The target was a DUF1127 domain-containing protein from Rhodobacterales.

Target sequence: MAYTTDTRSAGLGQRIAALRASLADRVAKSKIYRTTFNELQALTDRDLADLGISRSMIKRIAIEASEAK

Starting nanobody, numbered sequentially along the chain: QVQLVESGGGLVQAGGSLTLSCVASGRISRIYAMGWFRQAPGKEREFVAAINWSGGSTNYADSVKGRFTISRDDAKNTVYLQMNSLKPEETAVYYCAASLLRYVFHISPQLLYWGQGTQVTVSS

Folding the sequences together gives this model.
Amino acid sequence: MAYTTDTRSAGLGQRIAALRASLADRVAKSKIYRTTFNELQALTDRDLADLGISRSMIKRIAIEASEAK
Amino acid sequence: QVQLVESGGGLVQAGGSLTLSCVASGRISRIYAMGWFRQAPGKEREFVAAINWSGGSTNYADSVKGRFTISRDDAKNTVYLQMNSLKPEETAVYYCAASLLRYVFHISPQLLYWGQGTQVTVSS
């Protein structure tokens, strides 16, 4: 019986694919957070003032950027 | 400060073409991306297209793929939006935007510099 290629394999394969997608999403969000945080930290005080943000806001902004869709 | 000035808006018949331009000036050496948003009457501002300065990669809203083309001229610090096969529902104010940050163009409009907008009207 070819059940293994139809039902059991599809169920296991779907769970593995879901785990890989979840990991890839967390990796992508981490990259966005780290990059955004570092770029904001590297801006001059003038650049930050132009954008209406303070250095105390940088971490929260980077978190929000990493979580946005 | 970065300043963005749009031009090229106007009235065009459905099926027609129009090219928008946006000139950046000021502290522009730090720009990572520029692009376009639009806002139709009574609707939220929506993303249209963007181009990254590094590598020149482009991204488009699904509704405009194949009809709109974003390009840039580094020597003039200018971004262009070529709009072909225009539809009446694309009547909107088109805004140029620029980001000093790599990943926030679609995500955090408060972190972008904005132009004043240029009106595009597509008549049927």

All structures and binding outcomes here are predictions drawn from modelled interfaces, not measurements.

The first design made the mutation R102N in the binder's CDR3, where the arginine had rested against target T35 and held target E39 through a salt bridge and a backbone hydrogen bond. The predicted effect on binding was detrimental, and the starting sequence remained the incumbent. The variant could not be placed reliably on the target. Asparagine may have given up the arginine's interactions without supplying a suitable replacement.

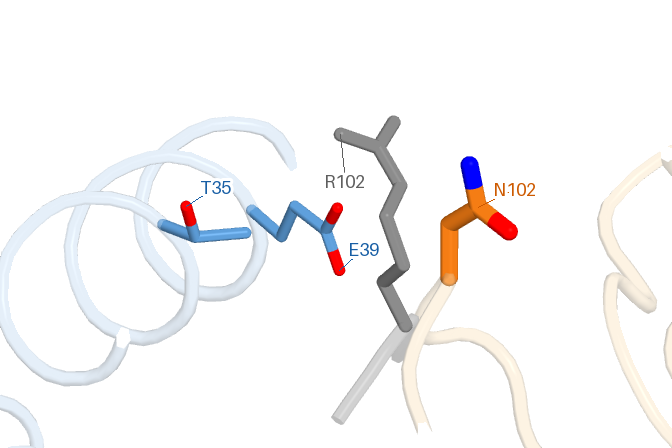
R102N beside target T35 and E39, with the old side chain gray, the new one orange and target residues blue. Dashes in these pictures mark polar contacts in a single prediction; the description keeps to bonds found in a majority of the models.

Next came L100F+L101I+Y103R+Y113W, all in CDR3. Binder L100 had packed against target L43 and D47, L101 against E39 and L40, Y103 against I32 and T35, and Y113 against D50 and L51. This combination was predicted to harm binding and was dropped. No dependable pose emerged, perhaps because so much packing was reshaped at once.

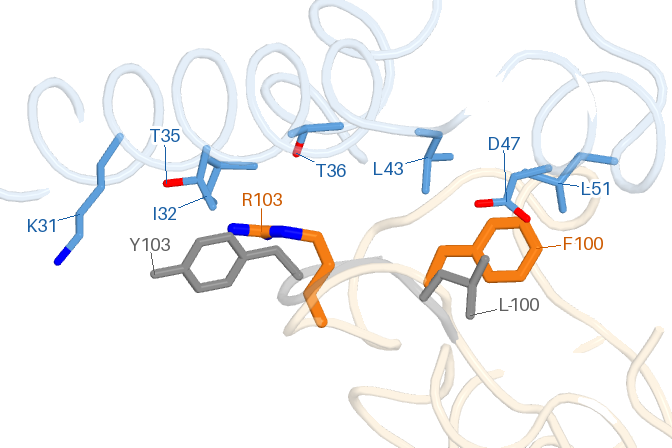
Y103R and L100F near target I32, T35, L43 and D47.

In Y32H+R102S+S108I+L112N, the binder's Y32 in CDR1 had only grazed target E39, the partner of R102, while CDR3 residues S108 and L112 had lacked lasting contacts. This design was expected to bind far more avidly and became the incumbent. H32 packed against target E39, and S102 hydrogen-bonded to it while keeping the backbone bond. I108 reached target E64, N112 stayed clear, and binder L111 lost its packing on target I53. The salt bridge was evidently dispensable here, though no single mutation could yet take credit.

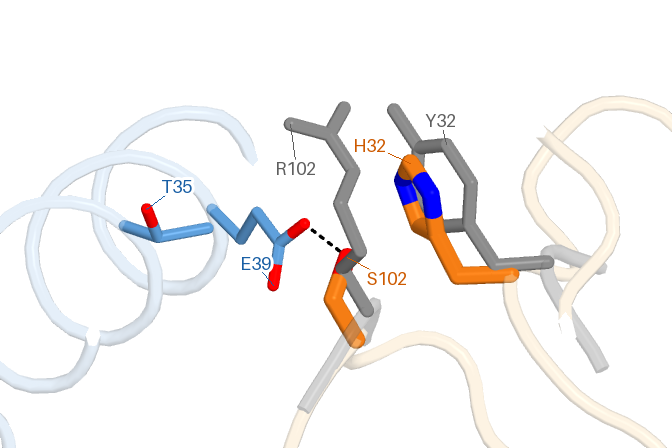
R102S and Y32H with target T35 and E39.

L100I altered the binder leucine lying against target L43 and D47. The variant probably bound about equally well and was not kept. Isoleucine retained the L43 contact but not D47, and binder R30 lost its hydrogen bond to the backbone of target A42. A similarly sized hydrophobic side chain appeared to suffice.

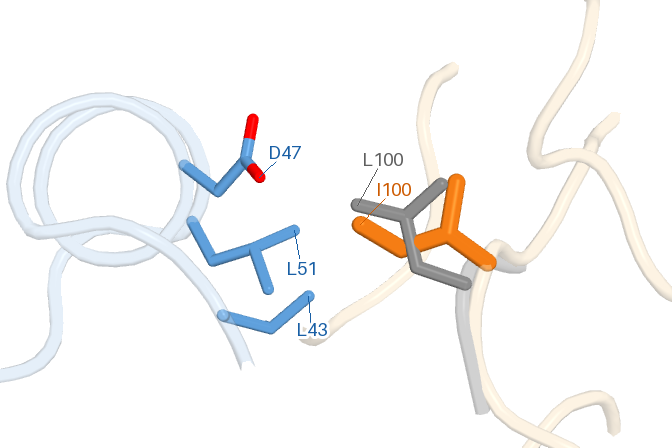
L100I among target L43, D47 and L51.

L100R+L101R+Y103G replaced the binder side chains covering target L43, L40 and I32. The prediction suggested much looser binding than the incumbent's, so the design was discarded. Its position on the target was uncertain. Putting charges against leucines while removing an aromatic ring plausibly dismantled the hydrophobic center of the interface.

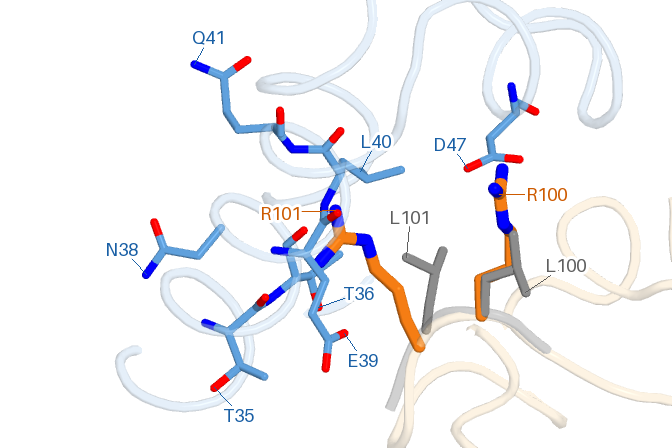
L101R and L100R, laid onto the earlier design's pose, near target E39, L40 and D47.

I108V shortened the binder isoleucine that leaned on target E64. Its computed effect on binding was unfavorable, and isoleucine stayed. Valine made no persistent contact, suggesting that one extra carbon let the side chain reach the target's helix, and that I108 had contributed to the earlier gain.

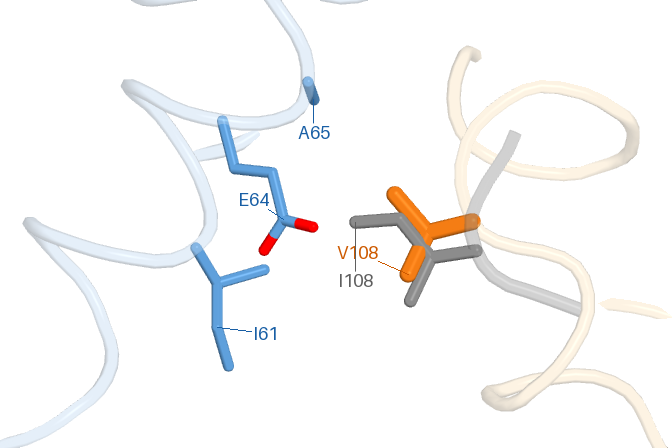
I108V opposite target I61, E64 and A65.

Q110K added a charge at a CDR3 position with no regular target partner. It was predicted to be neutral for binding and was set aside. Lysine found no partner either, which probably explained the result. Elsewhere, binder Q1 and Y113 gained contacts with target D50 and binder L111 regained target I53, while binder R30 lost its bond to target A42.

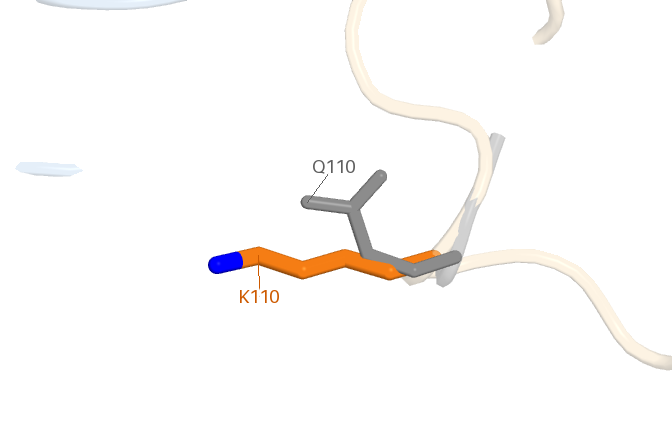
Q110K, with no target residue near enough to draw.

H32Y+L100F+S102R+Y113W restored the binder's original residues around target E39 and enlarged those lying on target L43 and on D50 and L51. The design was expected to bind less avidly, and the incumbent stood. R102 recovered its salt bridge and W113 kept the tyrosine's packing, but Y32 only brushed target E39, F100 missed D47, and binder R30 no longer bonded to target A42. Restoring the charge pair did not appear to offset the other changes.

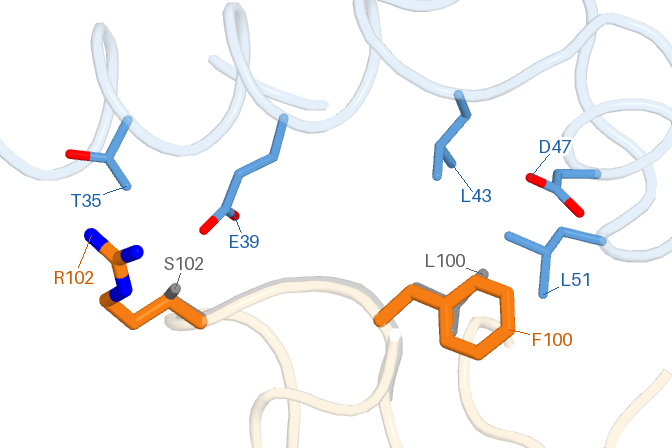
L100F and S102R near target T35, E39, L43 and D47.

R27N+L101N+S102N changed a CDR1 arginine paired with target D47, the leucine on target E39 and L40, and the serine bonded to E39. This variant probably bound far worse and was rejected. The model offered no trustworthy arrangement. Losing a salt bridge and a hydrophobic side chain could each have hurt, and asparagine at 102 had already fared poorly alone.

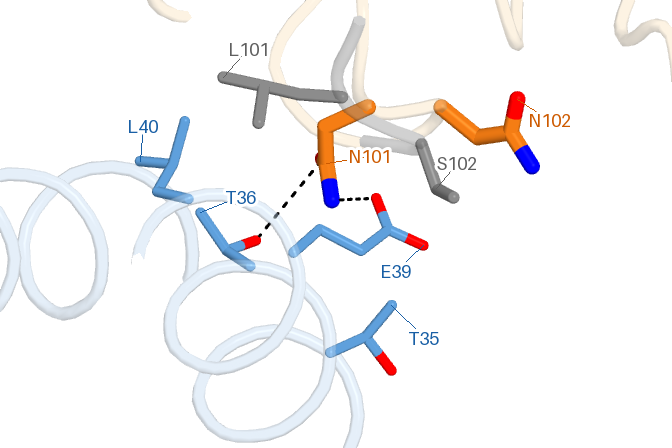
L101N and S102N beside target T35, T36, E39 and L40.

S102R+V104L+L111I again replaced the serine at target E39, along with binder V104, which skimmed target T36 and A65, and L111, which skimmed L51, I53 and I61. Modelled binding was much weaker, and nothing was carried forward. R102 kept only the backbone bond, L104 lost touch, and binder R30 lost its bond to target A42. Binder I111 packed on target I53 and I61, and binder I108 also reached I61. An arginine without its salt bridge may have been a poor trade for serine.

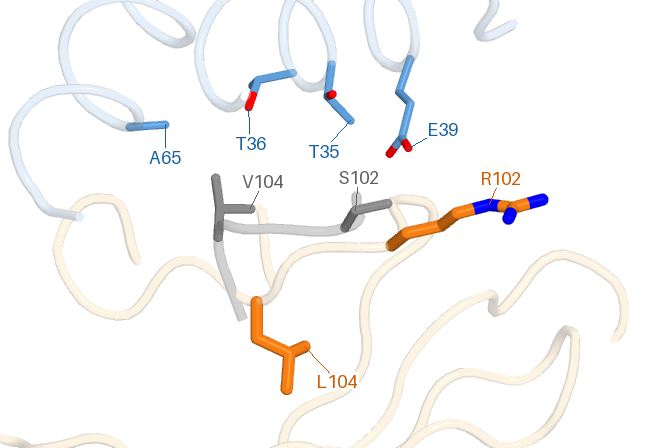
S102R and V104L with target T35, T36, E39 and A65.

I107R changed the CDR3 isoleucine resting on target A68. The predicted effect on binding was favorable, making this the new incumbent. Arginine still packed on A68, and binder L111 returned to target I53. Its long stem may have preserved the packing while its charged tip suited an exposed edge, but no new salt bridge appeared to explain the gain.

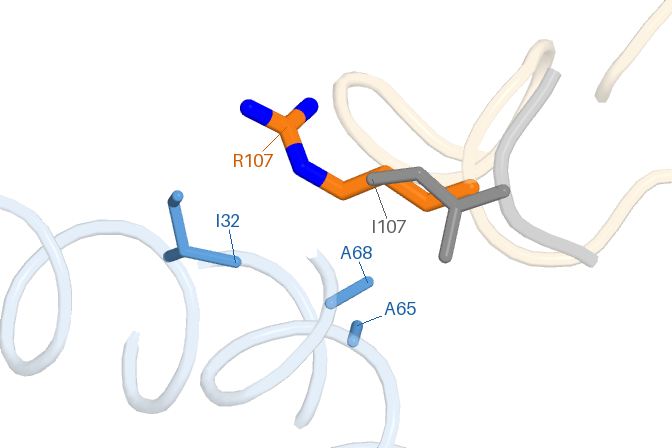
I107R near target I32, A65 and A68.

In L100I+V104H+I108Y+Y113Q, the outgoing binder residues had touched target L43 and D47, T36 and A65 (lightly), E64 and A65, and D50 and L51, respectively. The set was predicted to be strongly detrimental and was abandoned. H104 and Y108 added hydrogen bonds to target T36 and E64, and binder R107 added one to the backbone of target A68. However, Q113 scarcely reached target L51, and binder L111 left target I53. The extra bonds may not have repaid the loss of the ring at 113.

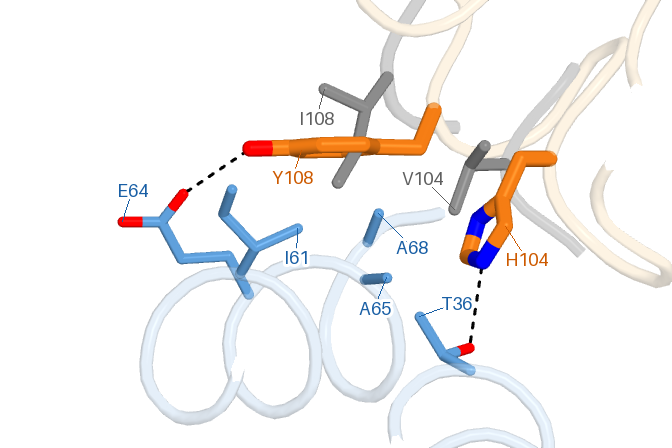
I108Y and V104H among target T36, I61, E64 and A65.

L100K+L101Y+S102Y rewrote the CDR3 stretch facing target E39, L40, L43 and D47. It was expected to bind far less avidly than the incumbent, which was retained. No convincing complex was obtained. A charge and two bulky rings may have fitted badly where leucines and a small serine had sat.

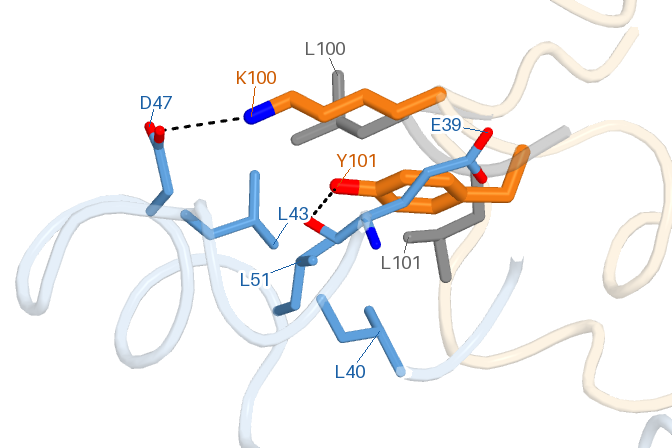
L101Y and L100K near target E39, L40, L43 and D47.

H32Y+R107L+I108F changed the binder histidine, by now only brushing target E39, and the residues lying on target A68 and on E64 and A65. The variant probably bound much worse and was not adopted. All three replacements packed against those same partners, but binder L101 lost target E39 and binder Y113 lost its packing on target D50. The changes may have unsettled the rest of the loop.

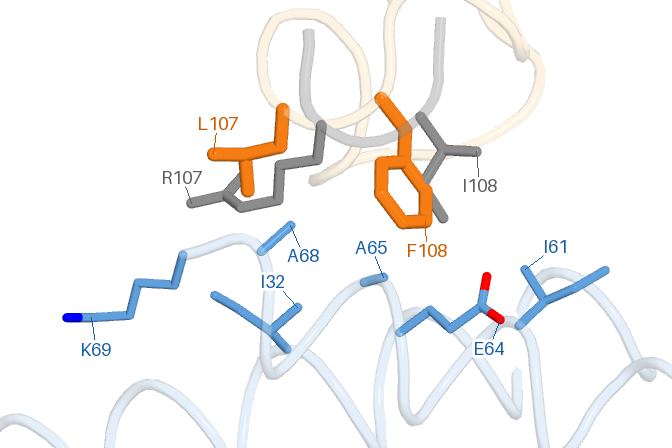
I108F and R107L beside target E64, A65 and A68.

H32R+V104A+Q110K involved peripheral binder residues: H32 grazed target E39, V104 grazed T36 and A65, and Q110 had no steady partner. The prediction pointed to tighter binding, and this design became the incumbent. R32 and K110 only brushed target E39 and E64, A104 made no lasting contact, and binder R107 extended its packing to target A65. Positive charge near glutamates or a smaller residue at 104 might have helped, but the contacts did not settle it, and Q110K alone had been neutral.

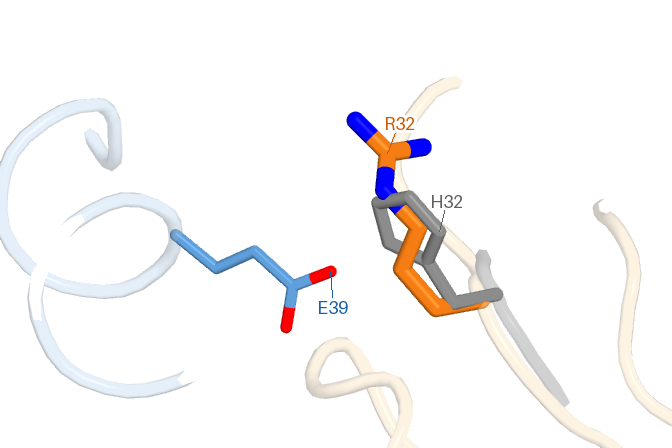
H32R next to target E39.

L101Q put a polar side chain in place of the binder leucine on target E39 and L40. The computed effect on binding was detrimental, so leucine stayed. Glutamine kept only L40, and binder Y113 lost its hydrogen bond to target D50, although binder R107 and I108 picked up target I32 and I61. The site appeared to prefer a nonpolar side chain.

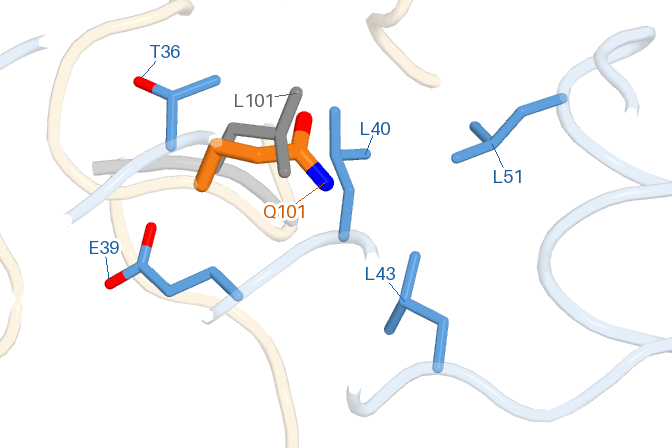
L101Q among target T36, E39, L40 and L43.

K110E reversed the charge of the binder lysine that lightly touched target E64. It was predicted to be neutral for binding, and lysine was kept. Glutamate made no stable contact, implying that charge at this position mattered little.

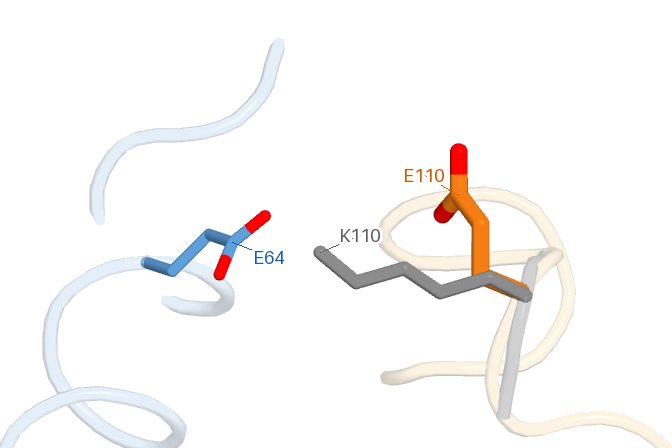
K110E opposite target E64.

R32G+K110R+L111F replaced binder residues in slight contact with target E39, with E64, and with L51, I53 and I61. The design was expected to bind much less avidly and was discarded. The pose shifted, with R110 settling on target I53 and I61 while G32 and F111 held nothing. Binder R27 lost its salt bridge to target D47, and binder R30 its bond to target A42. The phenylalanine or the flexible glycine may have disturbed the binder's seating.

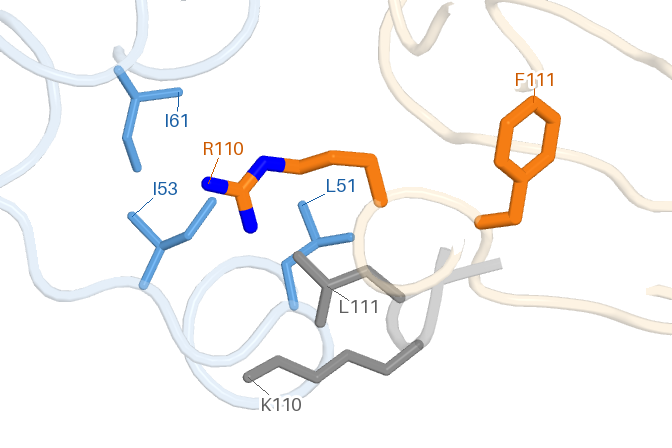
K110R and L111F near target L51, I53 and I61, with the old binder laid onto the new pose.

R30V+R32K+K110H changed the CDR1 arginine that bonded to the backbone of target A42 and paired with D47, plus the binder residues brushing target E39 and E64. The variant probably bound about equally well, leaving the incumbent in place. V30 only grazed target D47, K32 packed on E39, and H110 stayed marginal. Binder R27 no longer sat close to the like-charged target R46, which, together with K32's packing, may have offset the lost bonds.

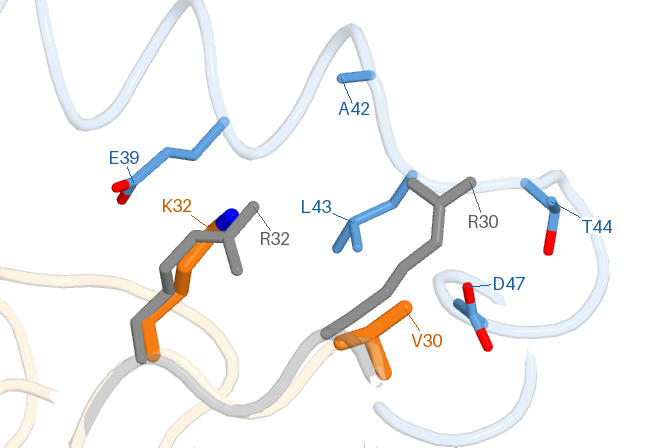
R30V and R32K near target E39, A42 and D47.

The best design overall carried Y32R+R102S+V104A+I107R+S108I+Q110K+L112N relative to the start. Its interface was modelled with confidence, and it was predicted to bind far better than the starting nanobody.

Final sequence: QVQLVESGGGLVQAGGSLTLSCVASGRISRIRAMGWFRQAPGKEREFVAAINWSGGSTNYADSVKGRFTISRDDAKNTVYLQMNSLKPEETAVYYCAASLLSYAFHRIPKLNYWGQGTQVTVSS

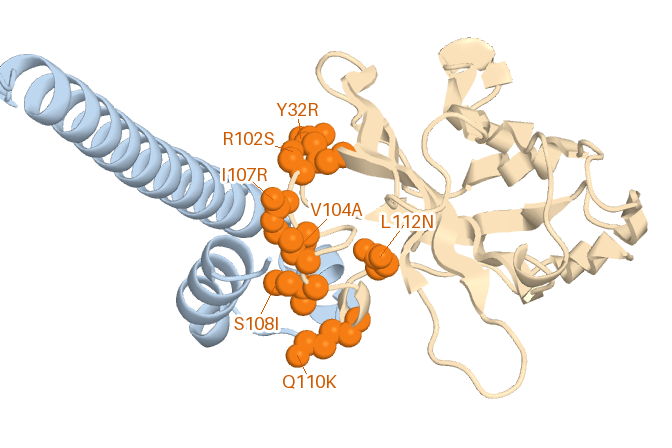
The final complex, with the target pale blue, the binder pale orange and side chains that differ from the start as orange spheres.

For this target, the predictions favored an interface carried by CDR3. They favored leucine-sized hydrophobic side chains at binder positions 100 and 101, over target L40, L43 and L51, and a small hydrogen-bonding serine at 102 facing target E39. Tyrosines remained at binder 103, on target I32 and T35, and at 113, on target D50 and L51, though neither was tested alone. Arginine at binder 107 and isoleucine at 108 suited target E64, A65 and A68. In CDR1, R27 and R30 paired with target D47, although R30 appeared replaceable, and binder position 110 tolerated either charge.

The predictions argued against a polar residue at binder 101, asparagine at 102 and shortening 108. On the weaker evidence of combined mutations, they also disfavored charges at 100, large rings at 102, 108 or 111, and removing either tyrosine's ring. Added hydrogen bonds or salt bridges did not by themselves ensure better predicted binding.